Tuning an antibody against biotin carboxyl carrier protein

The target is biotin carboxyl carrier protein, the part of acetyl-CoA carboxylase that ferries biotin between the enzyme's active sites.

Target sequence: MAEIQSPLPGVFYRRPSPDKDPFVRDGDPVETGQVIGLIEVMKQFSEVQADTAGTLRAFEVEDGDMVNPGDVIAVVTES

Starting antibody Fv: VH: QVQLVQSGAEVKKPGASVKVSCKAFGYTFTINYFHWVRQAPGQGLEWVGWINLDWDIKKYAQKFQGRVTMTRDTSISTAYMELSRLRSDDTAVYYCARLEVIEDVFVLDVWGQGTMVTVSS VL: DIQMTQSPSSVSASVGDRVTIACRASQDIRNYLNWYQQRPGKAPQLLIYAVDKRASGVPSRFSGSGSGTDFTLTINSLQPEDFATYYCQQYNGSPITFGGGTKLEIK

The site spans strands and loops. It includes nonpolar and aromatic residues such as P9, V11, Y13, F45 and M66, the polar N68, and the acidic E40, E62, D63, D65 and D71. Below, antibody residues are marked heavy-chain or light-chain, and numbering runs sequentially along each chain. All structures and outcomes here are computed predictions, plausible but not confirmed by measurement.

Each trial alters the best design so far, called the template, and is compared with it. The starting antibody is the first template.

Trial 1. How do Y to Q at light-chain position 91 and N to K at light-chain position 92 look for binding?

Prediction: Unremarkable, with binding about the same. In CDR-L3, the glutamine keeps a backbone hydrogen bond to target N68 but loses the tyrosine's packing against it. The lysine forms a salt bridge with target D71 while light-chain R30 loses its own, so one charge pair may simply replace another. The template stays.

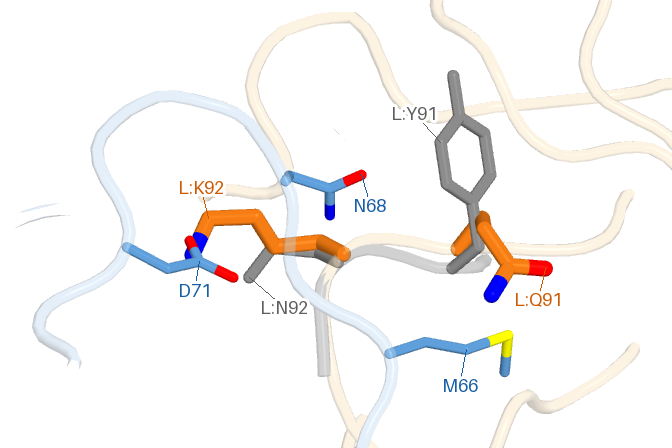
Light-chain Y to Q at 91 and N to K at 92, with old side chains gray, new ones orange, and target M66, N68 and D71 blue. Dashes in these pictures mark polar contacts in a single prediction; the discussion ignores those that don't recur across predictions.

Trial 2. After T to G at heavy-chain position 30, does the antibody bind more or less avidly?

Prediction: Apparently neither. The CDR-H1 threonine rests against target M42 and shares a backbone hydrogen bond with target K43, whereas glycine only grazes both. Those contacts seem to be dispensable, and the template is unchanged.

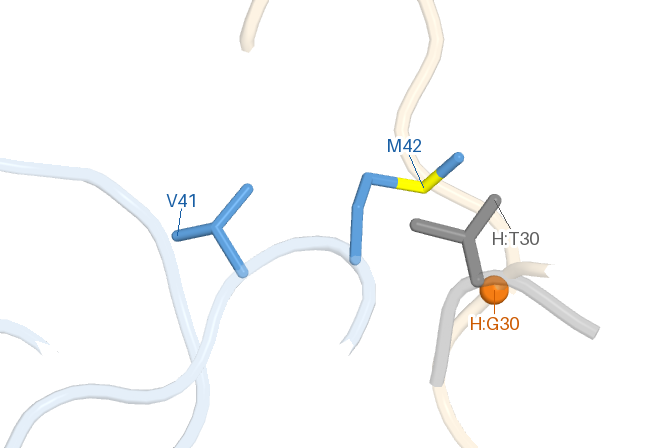
Heavy-chain T to G at 30, beside target V41 and M42.

Trial 3. Would T to G at heavy-chain position 30, together with V to A at light-chain position 51, be a gain or a loss for binding?

Prediction: A gain. The glycine again gives up the threonine's contacts with target M42 and K43, and heavy-chain K59 loses a salt bridge to target D65. Since glycine alone makes little difference, the alanine appears to matter, by itself or in combination. Yet neither residue at light-chain position 51 steadily touches the target, so the contacts do not explain the result. Both changes enter the template.

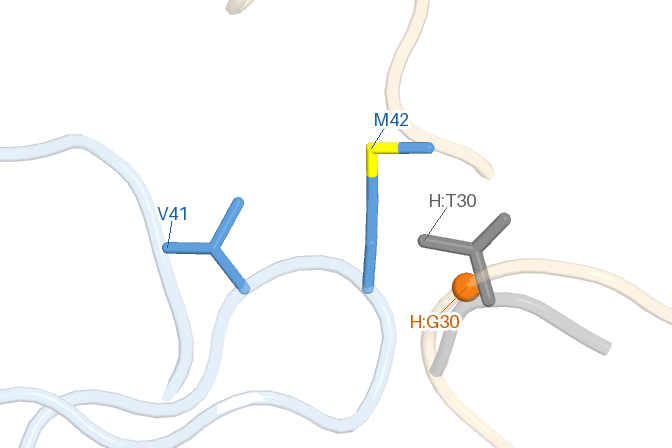
Heavy-chain T to G at 30, with target V41 and M42.

Trial 4. How does R to S at light-chain position 30 look for binding?

Prediction: Poor; modelled binding deteriorates. The CDR-L1 arginine forms a salt bridge with target D71 and a hydrogen bond to the backbone of target P69. Short, neutral serine makes no lasting contact. Losing those links with nothing else altered may account for the drop. The template keeps arginine.

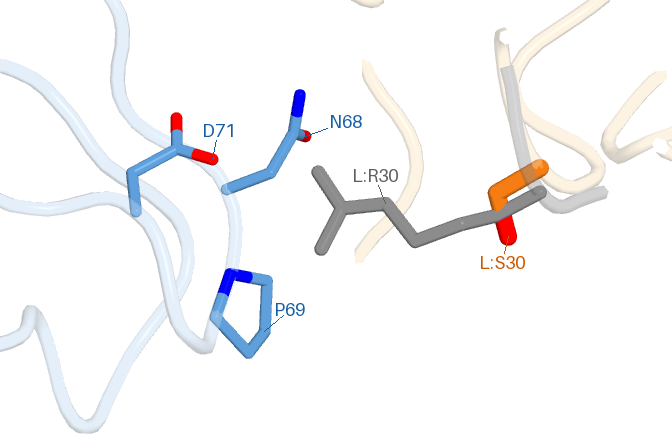
Light-chain R to S at 30, near target N68, P69 and D71.

Trial 5. After G to V at heavy-chain position 30, is the target bound more or less avidly?

Prediction: Less avidly, it seems. Valine leans on target M42, which glycine hardly reaches, so an added contact is no guarantee of progress. Size alone is an unlikely cause, because the similarly shaped threonine matches glycine in trial 2. The contacts leave the reason open, and glycine stays.

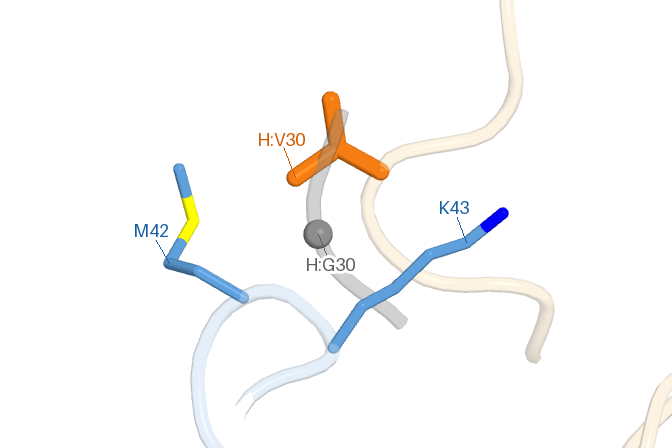
Heavy-chain G to V at 30, beside target M42 and K43.

Trial 6. Would Y to H at light-chain position 32 be a gain or a loss for binding?

Prediction: A loss. Both rings sit against target N68 from CDR-L1, but the smaller, more polar histidine may cover it less well. Elsewhere, heavy-chain I31 loses touch with target V11, while heavy-chain K59 regains its salt bridge to target D65. The change is dropped.

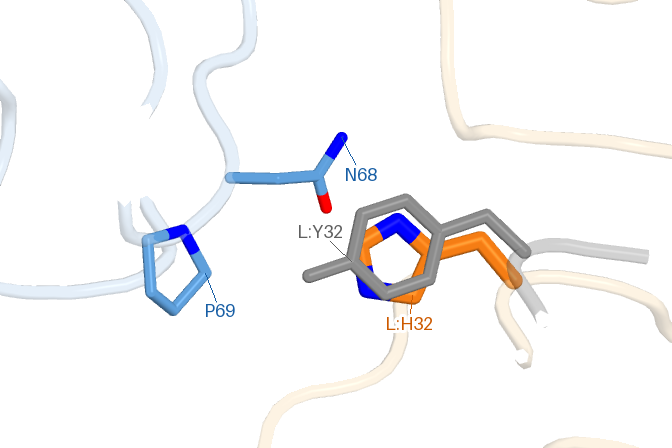
Light-chain Y to H at 32, beside target N68 and P69.

Trial 7. How do I to Y at position 57 and F to Y at position 106, both in the heavy chain, look for binding?

Prediction: Very poor; computed binding deteriorates sharply. In CDR-H2, tyrosine 57 meets the same target residues as isoleucine: Y13, D63 and G64. In CDR-H3, tyrosine 106 still lies on target P9, G10 and M66 and adds hydrogen bonds to the backbone of target G10 and V67. Heavy-chain K59, however, loses its salt bridge to target E62. Extra bulk or the cost of burying a hydroxyl may outweigh the new bonds, though the two changes cannot be separated. Neither is kept.

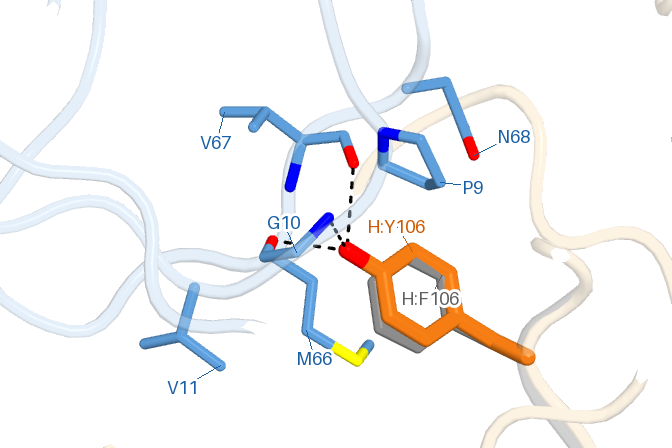
Heavy-chain F to Y at 106, among target P9, G10, M66 and V67.

Trial 8. After K to D at heavy-chain position 59 and F to L at heavy-chain position 106, does the antibody bind more or less avidly?

Prediction: Less avidly, it appears. The lysine pairs with target E62, while aspartate brings a negative charge to an acidic patch and finds no steady partner. Leucine still reaches target M66 but loses the phenylalanine's contact with target P9 and G10. Either change could be responsible, and the template stands.

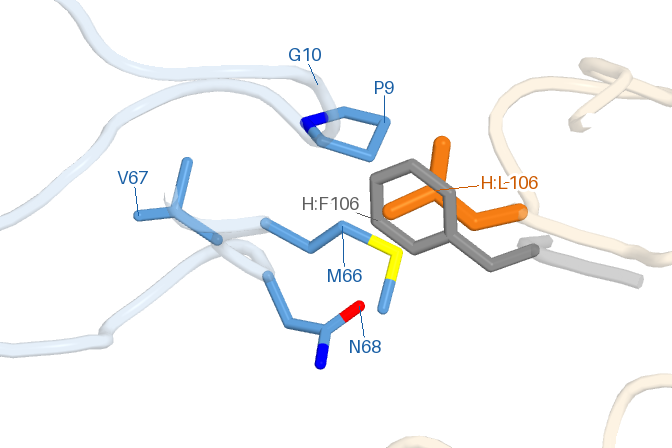
Heavy-chain F to L at 106, near target P9, G10 and M66.

Trial 9. Would Y to H at heavy-chain position 33, with W to E at heavy-chain position 55, be a gain or a loss?

Prediction: A large loss. The CDR-H2 tryptophan spreads across target Y13, R15, S17, P18 and F45, and glutamate holds none of them. The histidine stays on target V11, exchanging the tyrosine's hydrogen bond to the target G64 backbone for one to target E40. Removing the broad aromatic surface is a plausible cause, but this trial does not isolate it. Both changes are discarded.

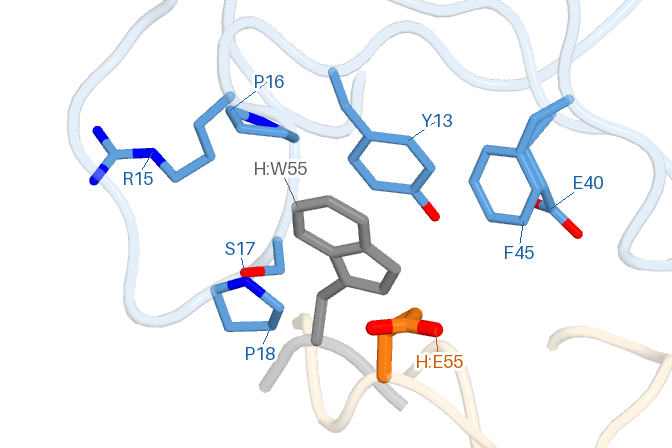
Heavy-chain W to E at 55, with target Y13, R15, S17, P18 and F45.

Trial 10. How do W to K at heavy-chain position 50 and Y to D at light-chain position 32 look for binding?

Prediction: Very poor; binding is expected to fall steeply. In the template, the tryptophan lies against target G64 and the tyrosine against target N68. With both rings replaced by charged groups, the antibody cannot be placed reliably on the target, so there are no new contacts to interpret. The template stays.

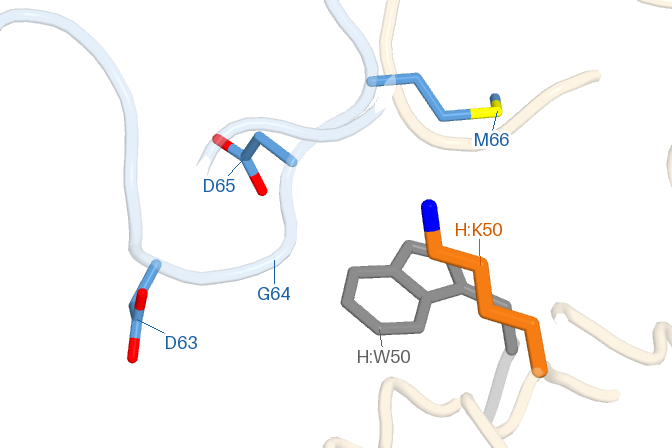
Heavy-chain W to K at 50, with target D63, G64, D65 and M66.

Trial 11. After L to I at heavy-chain position 99, is binding more or less avid?

Prediction: Apparently neither; binding looks unchanged. Both isomers touch target M66 from CDR-H3, suggesting that this nonpolar contact tolerates a shift in branching. Leucine remains in the template.

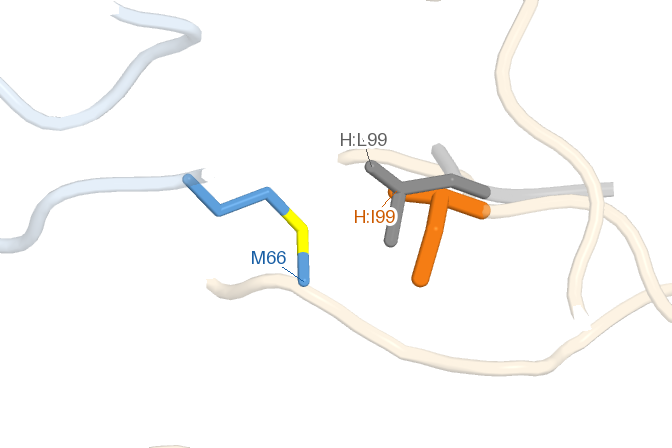
Heavy-chain L to I at 99, beside target M66.

Trial 12. Would I to F at heavy-chain position 31 be a gain or a loss for binding?

Prediction: A gain. Isoleucine contacts target V11, and phenylalanine keeps that contact while extending to target E40 and V41. The larger, flat ring probably lets CDR-H1 cover more of these strands. It joins the template.

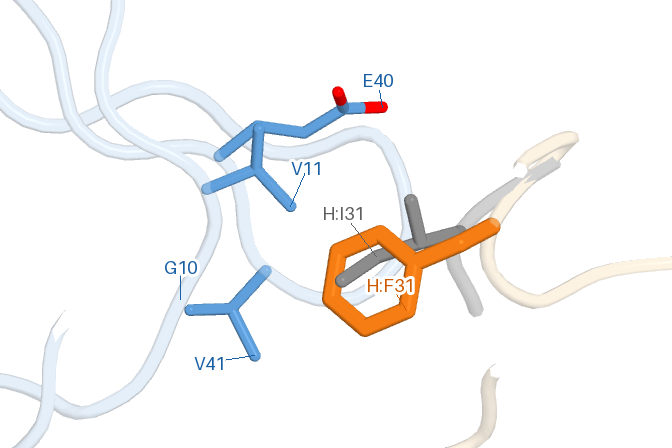
Heavy-chain I to F at 31, with target V11, E40 and V41.

Trial 13. How do F to D at heavy-chain position 29 and F to P at heavy-chain position 31 look for binding?

Prediction: Poor; modelled binding weakens. The aspartate still touches target M42, but proline retains only target V11, giving up target E40 and V41. Target K43 gains a hydrogen bond with the heavy-chain G30 backbone, yet also ends up near the like-charged heavy-chain R98. Reduced coverage, repulsion or an altered loop shape could each contribute. Neither change carries forward.

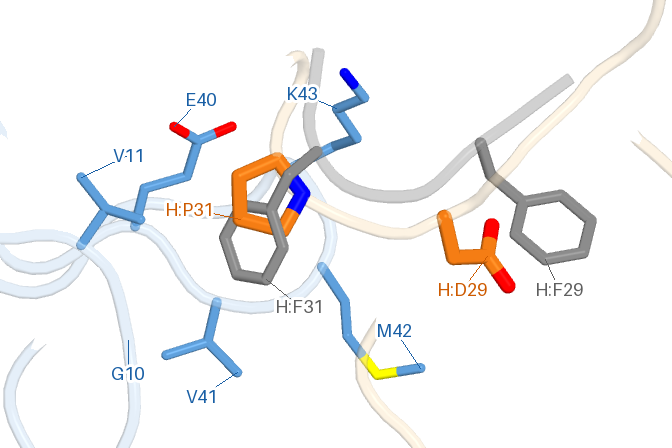
Heavy-chain F to D at 29 and F to P at 31, near target V11, E40, V41, M42 and K43.

Trial 14. After F to R at heavy-chain position 31 and S to G at light-chain position 94, does the antibody bind more or less avidly?

Prediction: Far less avidly, it seems. Arginine trades the ring's packing on target V11, E40 and V41 for a hydrogen bond to the E40 backbone, and glycine loses the serine's faint contact with target D65. Heavy-chain Y33 switches its hydrogen bond from target G64 to E40, and heavy-chain W55 loses one to target Y13. A charged group may suit the two valines poorly, though the glycine could share the blame. The template is retained.

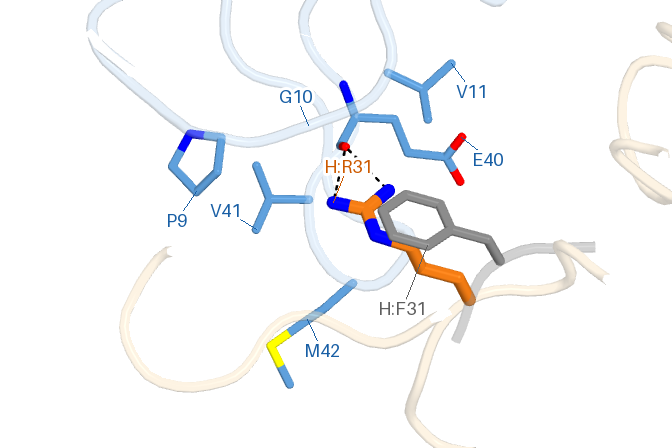
Heavy-chain F to R at 31, near target V11, E40 and V41.

Trial 15. Would R to N at light-chain position 30, with N to A at light-chain position 92, be a gain or a loss?

Prediction: Neither one. The arginine's links to target P69 and D71 vanish, while position 92 only skims target N68 and D71 before and after. The same links disappear in trial 4, which fares worse, so their value seems to depend on the replacement or its surroundings. Here heavy-chain D54 also ceases to sit near the like-charged target E40, which may compensate. The template does not change.

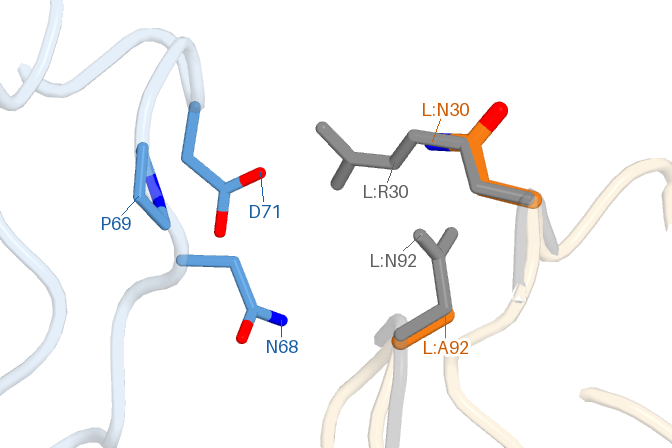
Light-chain R to N at 30 and N to A at 92, with target N68, P69 and D71.

Trial 16. How does Y to T at light-chain position 91 look for binding?

Prediction: Promising; computed binding improves. Threonine preserves the backbone hydrogen bond to target N68 and settles against target M66, which heavy-chain L99 no longer touches. Light-chain N92 adds a backbone hydrogen bond to target N68, and heavy-chain W50 and K59 gain packing on target D65 and E62, respectively. The compact side chain may help CDR-L3 seat more snugly. The template takes the threonine.

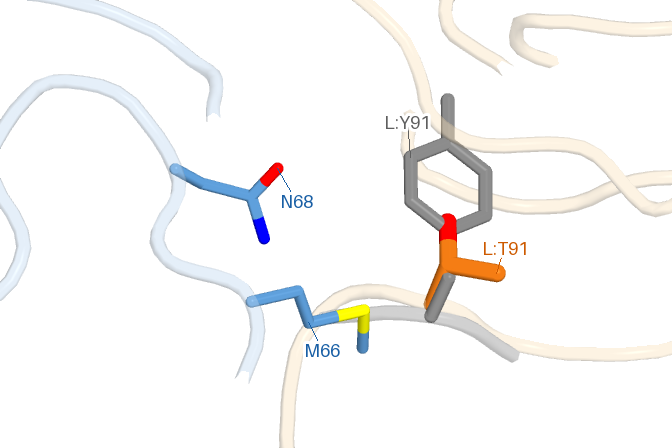
Light-chain Y to T at 91, beside target M66 and N68.

Trial 17. After Y to I at heavy-chain position 33 and V to L at heavy-chain position 101, is the target bound more or less avidly?

Prediction: More avidly, it seems. Isoleucine stays on target V11 without the tyrosine's hydrogen bond to target G64, and the longer leucine presses on target P9, which valine scarcely reaches. Meanwhile, heavy-chain F31 lets go of target V41, and heavy-chain F106 of target P9 and N68. A better nonpolar fit around target P9 and V11 is a reasonable inference, but neither change can take the credit alone. Both are kept.

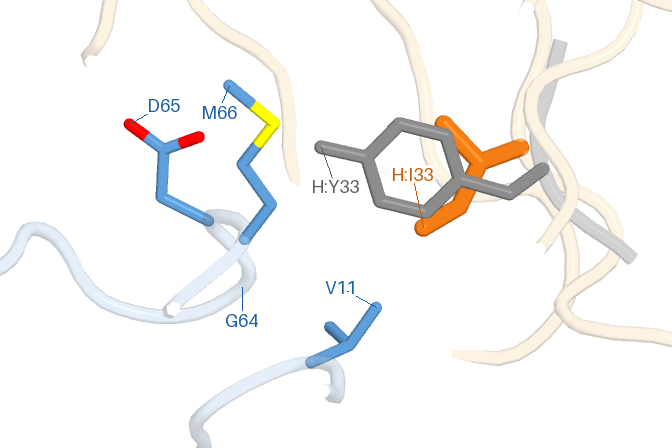
Heavy-chain Y to I at 33, with target V11, G64, D65 and M66.

That template is the best design overall, predicted to be far better than the start, with a confidently modelled interface. It carries heavy-chain G30, F31, I33 and L101, and light-chain A51 and T91.

Final sequence: VH: QVQLVQSGAEVKKPGASVKVSCKAFGYTFGFNIFHWVRQAPGQGLEWVGWINLDWDIKKYAQKFQGRVTMTRDTSISTAYMELSRLRSDDTAVYYCARLELIEDVFVLDVWGQGTMVTVSS VL: DIQMTQSPSSVSASVGDRVTIACRASQDIRNYLNWYQQRPGKAPQLLIYAADKRASGVPSRFSGSGSGTDFTLTINSLQPEDFATYYCQQTNGSPITFGGGTKLEIK

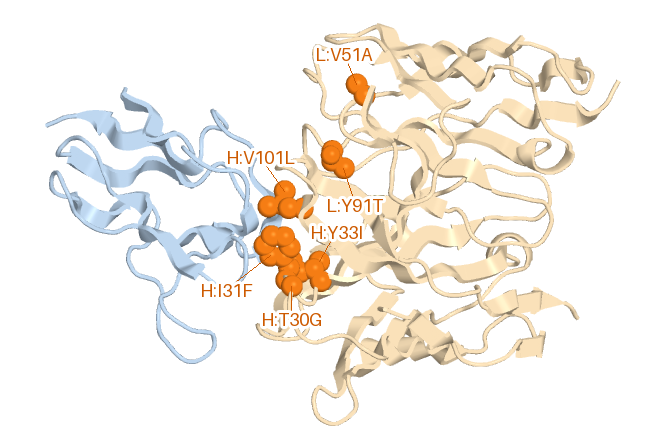
The whole final complex, with the target pale blue, the antibody pale orange, and side chains that differ from the start as orange spheres.

What does this target want from a binder? The predictions favor nonpolar cover for target P9, G10, V11 and M66, supplied by phenylalanines at heavy-chain positions 31 and 106 and aliphatic side chains at heavy-chain positions 33 and 101. They also favor keeping large rings at heavy-chain W55, across the target's Y13 and F45 patch, and heavy-chain W50, against target G64. Of these positions, only 31 is tested alone.

Around target N68, the predictions favor tyrosine at light-chain position 32 and a compact threonine at light-chain position 91, with the CDR-L3 backbone providing hydrogen bonds. Positive charges complement the acidic residues, with heavy-chain K59 meeting target E62 and light-chain R30 meeting target D71, although the latter pair is not always needed. Alanine at light-chain position 51, alongside glycine at heavy-chain position 30, is favored for reasons the contacts do not show.

The main thing to avoid is replacing interface aromatics with charged residues, since every trial containing such a change is predicted to bind worse. The predictions also argue against valine at heavy-chain position 30 and paired tyrosines at heavy-chain positions 57 and 106, even though both add contacts.